Target, an ORF2/G2P domain-containing replication-associated protein from the Terrabacteria group: MIELDSNYIVTRQTVKGYKFGNRLELGTNIGNKSPMKKLSKTEYVDENGNIHQYANVSDNRSNNIDSLRKTMKRLGRLIENNFCGDPNELWITLTYAENVTDSKRVYQDYKAFMKKLRRHYGRVEYISVLEPQKRGAWHIHALFKSESHDKFYIPSEHLEKLWGNGFVKVKKLKNSDNVAAYVTAYLTDLEVESDDKSSKKIEKGARLYLYPAGMNFYRASRGIKKPQEFTATKEEVFEFYNISNSVYSPDNFYAHDIELPNGTIMTYKREFYNLKGWLK

Starting design, a 72-residue minibinder: DRLERMVSFLFSHFQSNDKEEFERAREFVRNKFERSGGNKEARDFLETLISFAEKGDYSGALRYVREYFKKR

The predicted pose of the binder on its target:
């Protein structure tokens, strides 16, 4: 009992919170001492004005992977906040018959495609993501939400005609699935041959190594809703979302000590909640 | 201090571009003021804050809140 209190954020503690879909993440609020401002690709400044180096800049693969993991987490929150497998939602894959490696052309082609699509199907909101292939070519994944139709269907033949650059796939999202996890796994994992060349295996996270450094690989249309991001006490958050402290505990949590620039030691805590079935 | 957190909470939900969540946040903040002994002055204060939020004017809202507390 007492040891659980040392690991959890106490109810009157001010937290930095994120709410997206049916999920709630709470973290210890560092206050005005964040965020850090980026000065260059190799340097940033914290809220106290101290200049820091990013990790070993000569190892771009390691630094790029850490940055990509953070970006994939943000993308996952964005997807989960907007896509839950409703009938007006589709997952589209667009490919090229050519080996197209220029991402600027890919975005131009996608923009032209979306203009044609909206002319035929009305208002469509999207999250689009570039998926790198082993040969350096790009595939586009797009999650569509129709604002004009309760059930959204696009015949594959019509979609292929509108795209005009290669094969397409159309897939319904299921409302029982973790859509964000499913989509992000496609973007991060890589199918490779085994050592004996007789089978294939999935290497988790291996596709991250195919992304160029510093690339903005996803976009969202203006109607995509952002996760709520706020500062409040845990008590205020629970009251707002009608969560009983006596019944509900976090699904996952961690804590560790950090040393602030002024030498003060504080315990940083983070809690993760799945609110499905609790929200009214 | 509590009031400034409520303003931040209100604006964060406005900035999410989720009108339903913003309406819930607005009603939550309104109920907090009414339960805390809400009189006409408190209601007028809250409606002014909501007006700033509907305009997207966070800086103006913070200035208004700080001036309100200085007069108290």
């Amino acid at each position: 009992m007492i040891e659980l209190d040392s690991n959890y954020i106490v109810t009157r503690q001010t937290v930095k919170g994120y709410k997206f879909g049916n999920r709630l993440e709470l973290g210890t609020n560092i206050g005005n001492k964040s965020p850090m401002k980026k000065l260059s690709k190799t340097e940033y400044v914290d809220e106290n004005g101290n200049i820091h180096q990013y990790a070993n800049v000569s190892d771009n693969r390691s630094n790029n992977i850490d940055s990509l993991r953070k970006t994939m987490k943000r993308l996952g929150r964005l997807i989960e906040n907007n896509f839950c497998g409703d009938p007006n939602e589709l997952w589209i894959t667009l490919t090229y018959a050519e080996n197209v490696t220029d991402s600027k052309r890919v975005y131009q082609d996608y923009k032209a495609f979306m203009k044609k699509l909206r002319r035929h199907y009305g208002r469509v909101e999207y999250i689009s993501v570039l998926e790198p292939q082993k040969r350096g070519a790009w595939h586009i994944h797009a999650l569509f939400k129709s604002e004009s139709h309760d059930k959204f269907y696009i015949p594959s033949e019509h979609l292929e005609k509108l795209w005009g650059n290669g094969f397409v796939k159309v897939k319904k999202l299921k409302n029982s699935d973790n859509v964000a996890a499913y989509v992000t796994a496609y973007l991060t994992d890589l199918e490779v041959e085994s050592d004996d060349k007789s089978s294939k295996k999935i290497e988790k996270g291996a596709r991250l190594y195919l992304y160029p450094a510093g690339m903005n690989f996803y976009r969202a249309s203006r109607g995509i809703k952002k996760p709520q991001e706020f500062t409040a006490t845990k008590e205020e958050v629970f009251e707002f979302y009608n969560i009983s402290n006596s019944v509900y505990s976090p699904d996952n949590f961690y804590a560790h000590d950090i040393e602030l620039p002024n030498g003060t030691i504080m315990t940083y805590k983070r809690e993760f909640y799945n609110l499905k079935g609790w929200l009214k | 201090d509590r009031l400034e957190r409520m303003v931040s909470f209100l604006f964060s939900h406005f900035q999410s571009n989720d009108k339903e969540e913003f309406e819930r946040a607005r009603e939550f903040v309104r109920n907090k003021f009414e339960r805390s002994g809400g009189n006409k002055e408190a209601r007028d204060f809250l409606e002014t804050l909501i007006s700033f939020a509907e305009k997207g004017d966070y800086s103006g809202a913070l200035r208004y809140v700080r001036e309100y507390f200085k007069k108290r």

The site centres on a stretch of the target that runs from a loop (Lys225 to Pro227) through a strand (Gln228 to Thr233) into a helix bearing Glu236, Val237, Glu239, Phe240 and Tyr241. All structures and binding effects described here come from computation, not experiment. Each round applies changes to the best design so far, called the baseline.

## Round 1: Position 18

With Asp18Tyr, in the binder's second helix, predicted affinity decreases. Neither the starting design nor this variant can be placed reliably on the target, so no contacts explain the difference. The starting design remains the baseline.

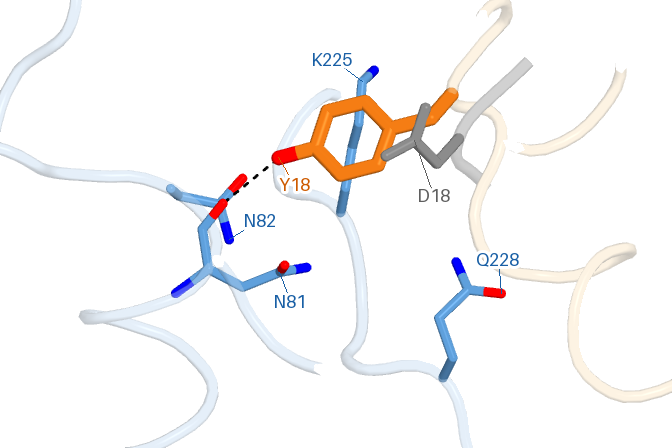
Asp18Tyr, with the old side chain in gray, the new one in orange, and target Asn81, Asn82, Lys225 and Gln228 in blue. These views use one predicted model apiece and draw its polar contacts as dashes; the text counts only contacts that most of the models share.

## Round 2: Positions 13 and 21

His13Ala + Glu21Ala scores far above the baseline, and both changes are carried forward. The binder now adopts a defined position on the target, yet the alanines touch little themselves: Ala13, in the first helix, has no consistent partner, and Ala21, in the second, only grazes target Gln228.

Removing a bulky or charged side chain may let the helices settle against the target. Which alanine matters more cannot be told from this pair.

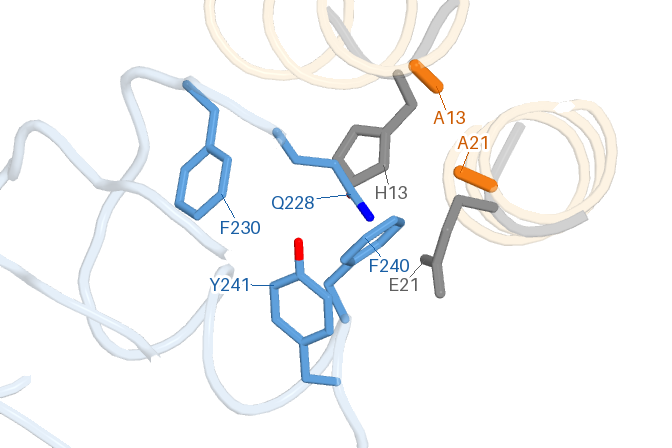
His13Ala + Glu21Ala, with target Gln228, Phe230, Phe240 and Tyr241.

## Round 3: Positions 5 and 21

Arg5Lys + Ala21Gln sharply decreases predicted affinity. In the baseline, Arg5 of the binder's first helix lies against target Ala232, Thr233 and Glu236 and forms a salt bridge with that glutamate. The variant has no dependable placement.

Lysine keeps the charge but lacks arginine's broad guanidinium group, while glutamine returns bulk to position 21. Either could be responsible.

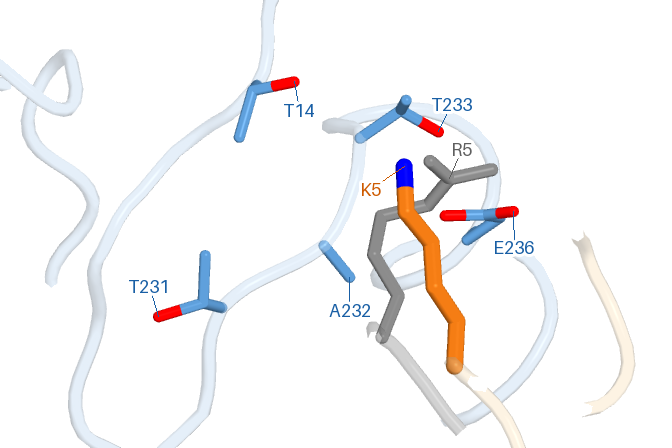
Arg5Lys, with target Thr231, Ala232, Thr233 and Glu236.

## Round 4: Positions 12 and 18

The pair Ser12Ala + Asp18Asn scores below the baseline. Binder Ser12, in the first helix, hydrogen-bonds to the backbone of target Glu229. Alanine rests against target Gln228, Glu229 and Phe230 but has no hydroxyl to make that bond. At position 18, asparagine contacts target Lys225 as aspartate does. The lost hydrogen bond is the more visible explanation, although this round does not separate the changes.

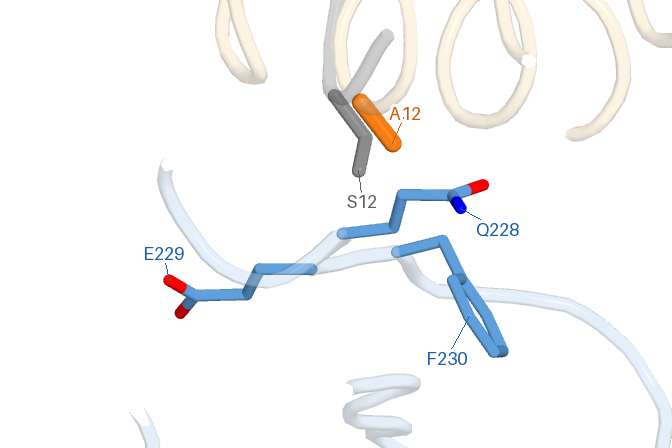
Ser12Ala, with target Gln228, Glu229 and Phe230.

## Round 5: Positions 24 and 28

After Arg24Ile + Phe28Lys, predicted affinity decreases steeply. Both original residues project from the binder's second helix onto target Phe240, and Phe28 also meets target Glu239. The shorter Ile24 hardly reaches the ring. Lys28 still touches it and hydrogen-bonds to target Asn242 and the Glu239 backbone.

The binder's first helix also loses contacts, including a hydrogen bond from Ser8 to the backbone of target Thr231. The new polar bonds apparently cannot make up for a looser overall fit.

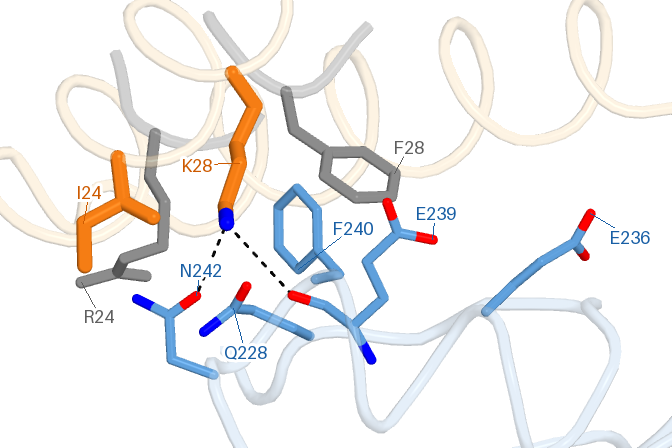
Arg24Ile + Phe28Lys, with target Glu239, Phe240 and Asn242.

## Round 6: Positions 17 and 25

Asn17Met + Ala25Phe scores far below the baseline. Asn17, in a binder loop, hydrogen-bonds to the backbone of target Arg222, and Ala25, in the second helix, sits against target Phe240. With both replaced, the binder's position becomes uncertain. Methionine lacks asparagine's amide, and phenylalanine may be too large where a methyl group already reaches the target.

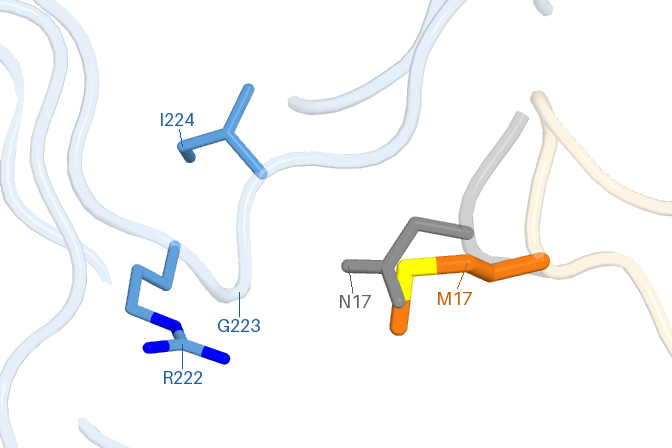
Asn17Met, with target Arg222, Gly223 and Ile224.

## Round 7: Positions 21 and 25

Ala21Met + Ala25Tyr brings a large decrease in predicted affinity. The two alanines face target Gln228 and Phe240 respectively, and enlarging them leaves no well-defined complex. Crowding would fit this result and those of rounds 3 and 6, though none of these changes either position alone.

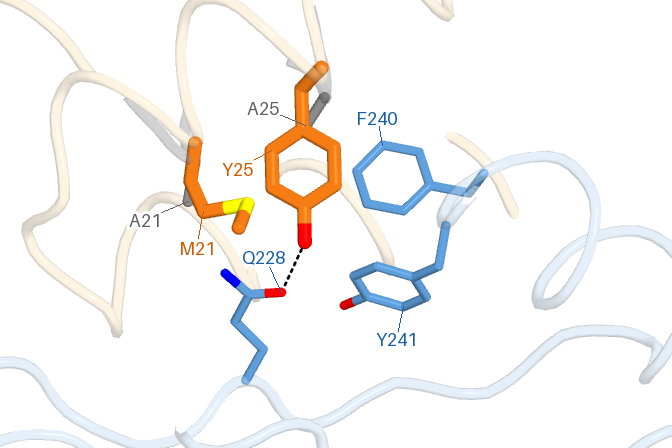
Ala21Met + Ala25Tyr, with target Gln228, Phe240 and Tyr241.

## Round 8: Positions 18 and 41

With Asp18Lys + Glu41Lys, predicted affinity increases, and the pair joins the baseline. Binder Asp18 touches target Lys225, whereas Lys18 has no lasting contact. Position 41, in the third helix, has none before or after.

The binder shifts on the target. Its Ser12 and the backbone of its Phe9 gain hydrogen bonds to target Gln228, and its Leu10 reaches target Phe240. Meanwhile, binder Arg5 stops resting against target Ala232, Thr233 and Glu236. The charge reversals may favor this arrangement indirectly, but the lysines' own contacts do not explain the gain.

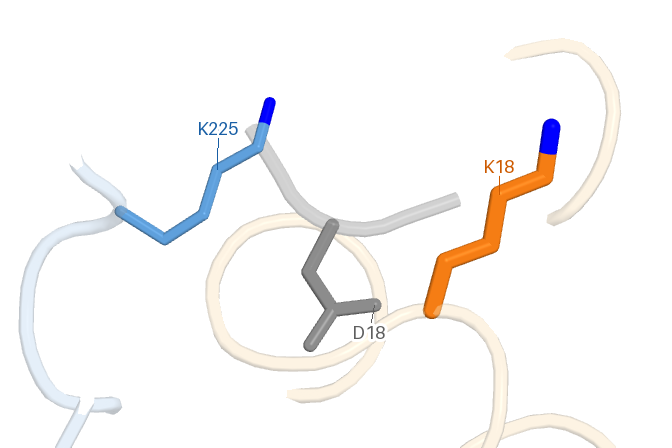
Asp18Lys, with target Lys225.

## Round 9: Position 31

Asn31Leu scores above the baseline and is kept. Asn31, in the binder's second helix, has no regular target partner, and leucine only brushes target Asn242. Elsewhere, binder Arg5 regains its salt bridge with target Glu236 and binder Phe28 returns to target Phe240, while binder Glu27 loses a hydrogen bond to target Asn242.

Leucine favors helices more than asparagine does, so it may help by steadying the helix that carries Phe28.

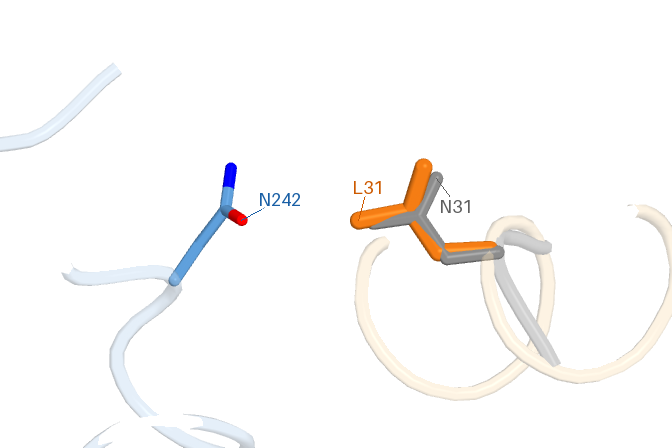
Asn31Leu, with target Asn242.

## Round 10: Positions 9 and 39

Phe9Leu + Asn39Asp greatly decreases predicted affinity. Phe9, in the binder's first helix, nestles among target Phe230, Ala232, Val237 and Phe240. Leucine keeps the backbone hydrogen bond to target Gln228 and touches both rings, but no longer reaches Ala232 or Val237. Binder loop position 39 has no persistent contact in either form.

Other contacts rearrange: binder Arg2 gains a salt bridge with target Glu239, while binder Ser16 leaves target Pro227. Poorer filling of the hydrophobic patch is the likely cost, though Asn39Asp may contribute.

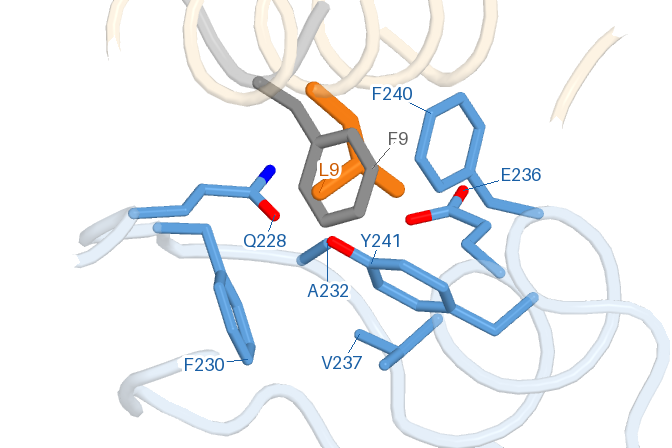
Phe9Leu, with target Gln228, Phe230, Ala232, Val237 and Phe240.

## Round 11: Position 24

Arg24Ser, on its own, scores far below the baseline. Binder Arg24 lies against target Phe240 and Tyr241, and with serine there the binder finds no reliable position. Arginine's long chain and flat, positively charged tip suit aromatic rings. Serine, like isoleucine in round 5, probably lacks the reach to cover them.

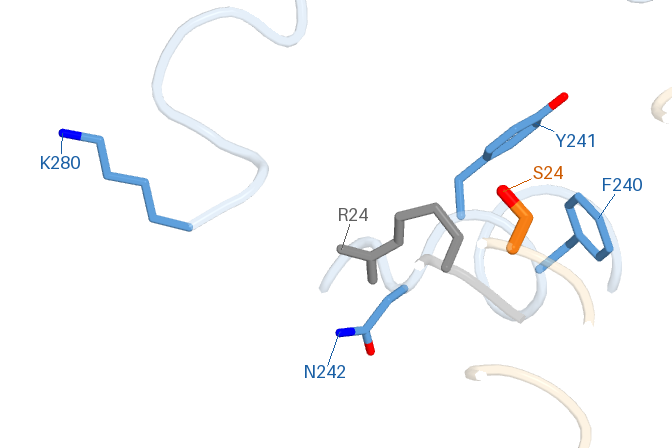
Arg24Ser, with target Phe240, Tyr241, Asn242 and Lys280.

## Round 12: Position 12

When Ser12Ala is made alone, predicted affinity decreases sharply. In this baseline, binder Ser12 hydrogen-bonds to both target Gln228 and the backbone of target Glu229, and the alanine variant has no clear binding mode. Only a hydroxyl is removed, which suggests that these bonds help fix the first helix against the target strand.

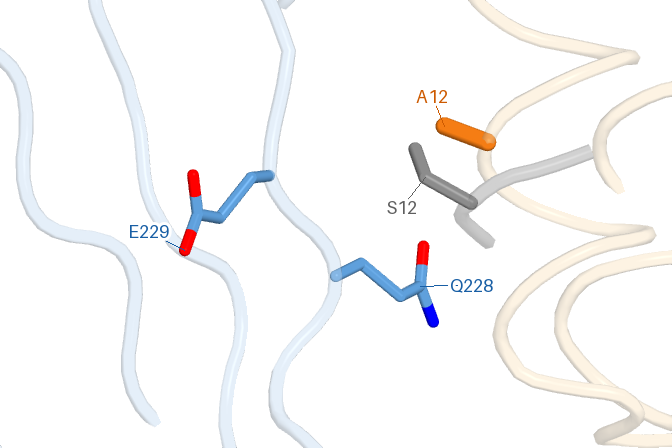
Ser12Ala, with target Gln228 and Glu229.

## Round 13: Positions 9 and 24

The combination Phe9Leu + Arg24Ser scores far below the baseline. It shrinks two binder side chains that meet target Phe240, and no convincing complex forms in the model. Since Arg24Ser alone has that effect, this round says little more about leucine at position 9.

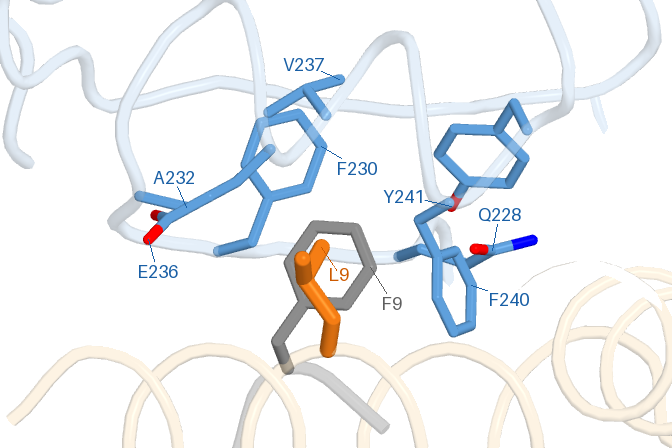
Phe9Leu, with target Phe230, Ala232, Val237, Phe240 and Tyr241.

## Round 14: Positions 5 and 12

Arg5Gln + Ser12Lys causes a large decrease in predicted affinity. Binder Arg5 rests on target Thr231 and Ala232 and pairs with target Glu236, a salt bridge that neutral glutamine cannot form. Lysine is probably too long to reproduce Ser12's close hydrogen bonds to the target strand. The variant cannot be positioned with confidence, and either change could account for that.

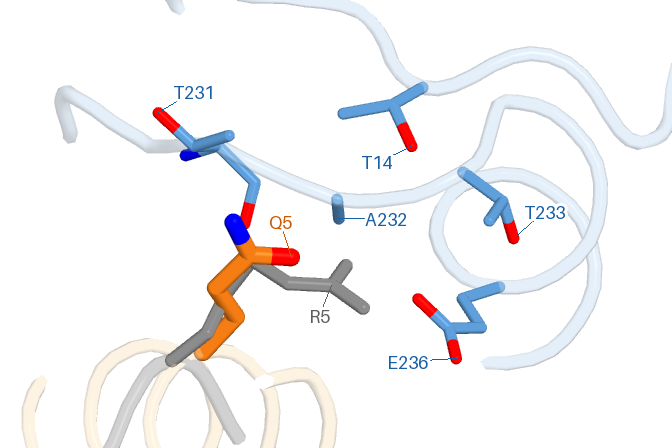
Arg5Gln, laid onto the baseline's pose, with target Thr231, Ala232, Thr233 and Glu236.

## The final design

The best design is the one from round 9. It carries His13Ala + Asp18Lys + Glu21Ala + Asn31Leu + Glu41Lys, scores far above the start, and has a confidently predicted interface.

Final sequence: DRLERMVSFLFSAFQSNKKEAFERAREFVRLKFERSGGNKKARDFLETLISFAEKGDYSGALRYVREYFKKR

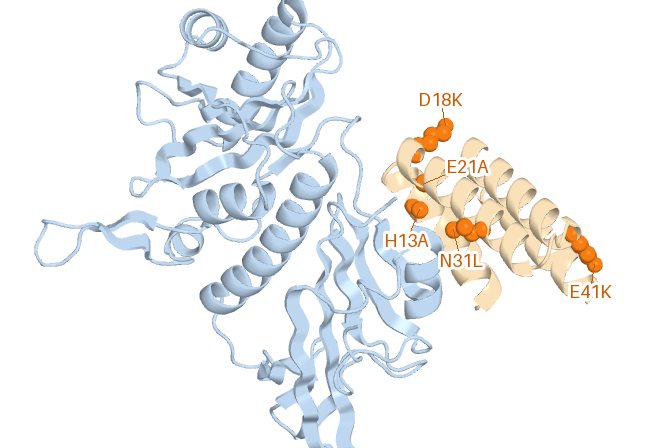
The final complex, with the target in pale blue, the binder in pale orange, and side chains that differ from the start as orange spheres.

## What this target wants

The predictions favor a binder that surrounds target Phe240 using two helices. Binder Phe9, Leu10 and Ala13 approach from the first, and Arg24, Ala25 and Phe28 from the second. The evidence for a long arginine at position 24 is direct, while the preference for aromatic rings at 9 and 28 is inferred from paired changes.

Polar contacts border this patch. A small hydroxyl side chain is strongly favored at binder position 12, facing target Gln228 and Glu229. Arginine appears preferable at position 5, opposite target Glu236. The final model also has binder Ser16 hydrogen-bonding to target Asn81 and the backbone of target Lys226 and Gln228, and salt bridges from binder Glu20 and Lys32 to target Lys19 and Glu239 respectively, though no round tests these.

The predictions also favor alanines at binder positions 13 and 21 together, lysines at 18 and 41 together, and leucine at 31, despite their limited direct contact. They argue against shortening Arg24 or removing the Ser12 hydroxyl and, less conclusively, against shrinking Phe9 or adding bulk at positions 21 and 25.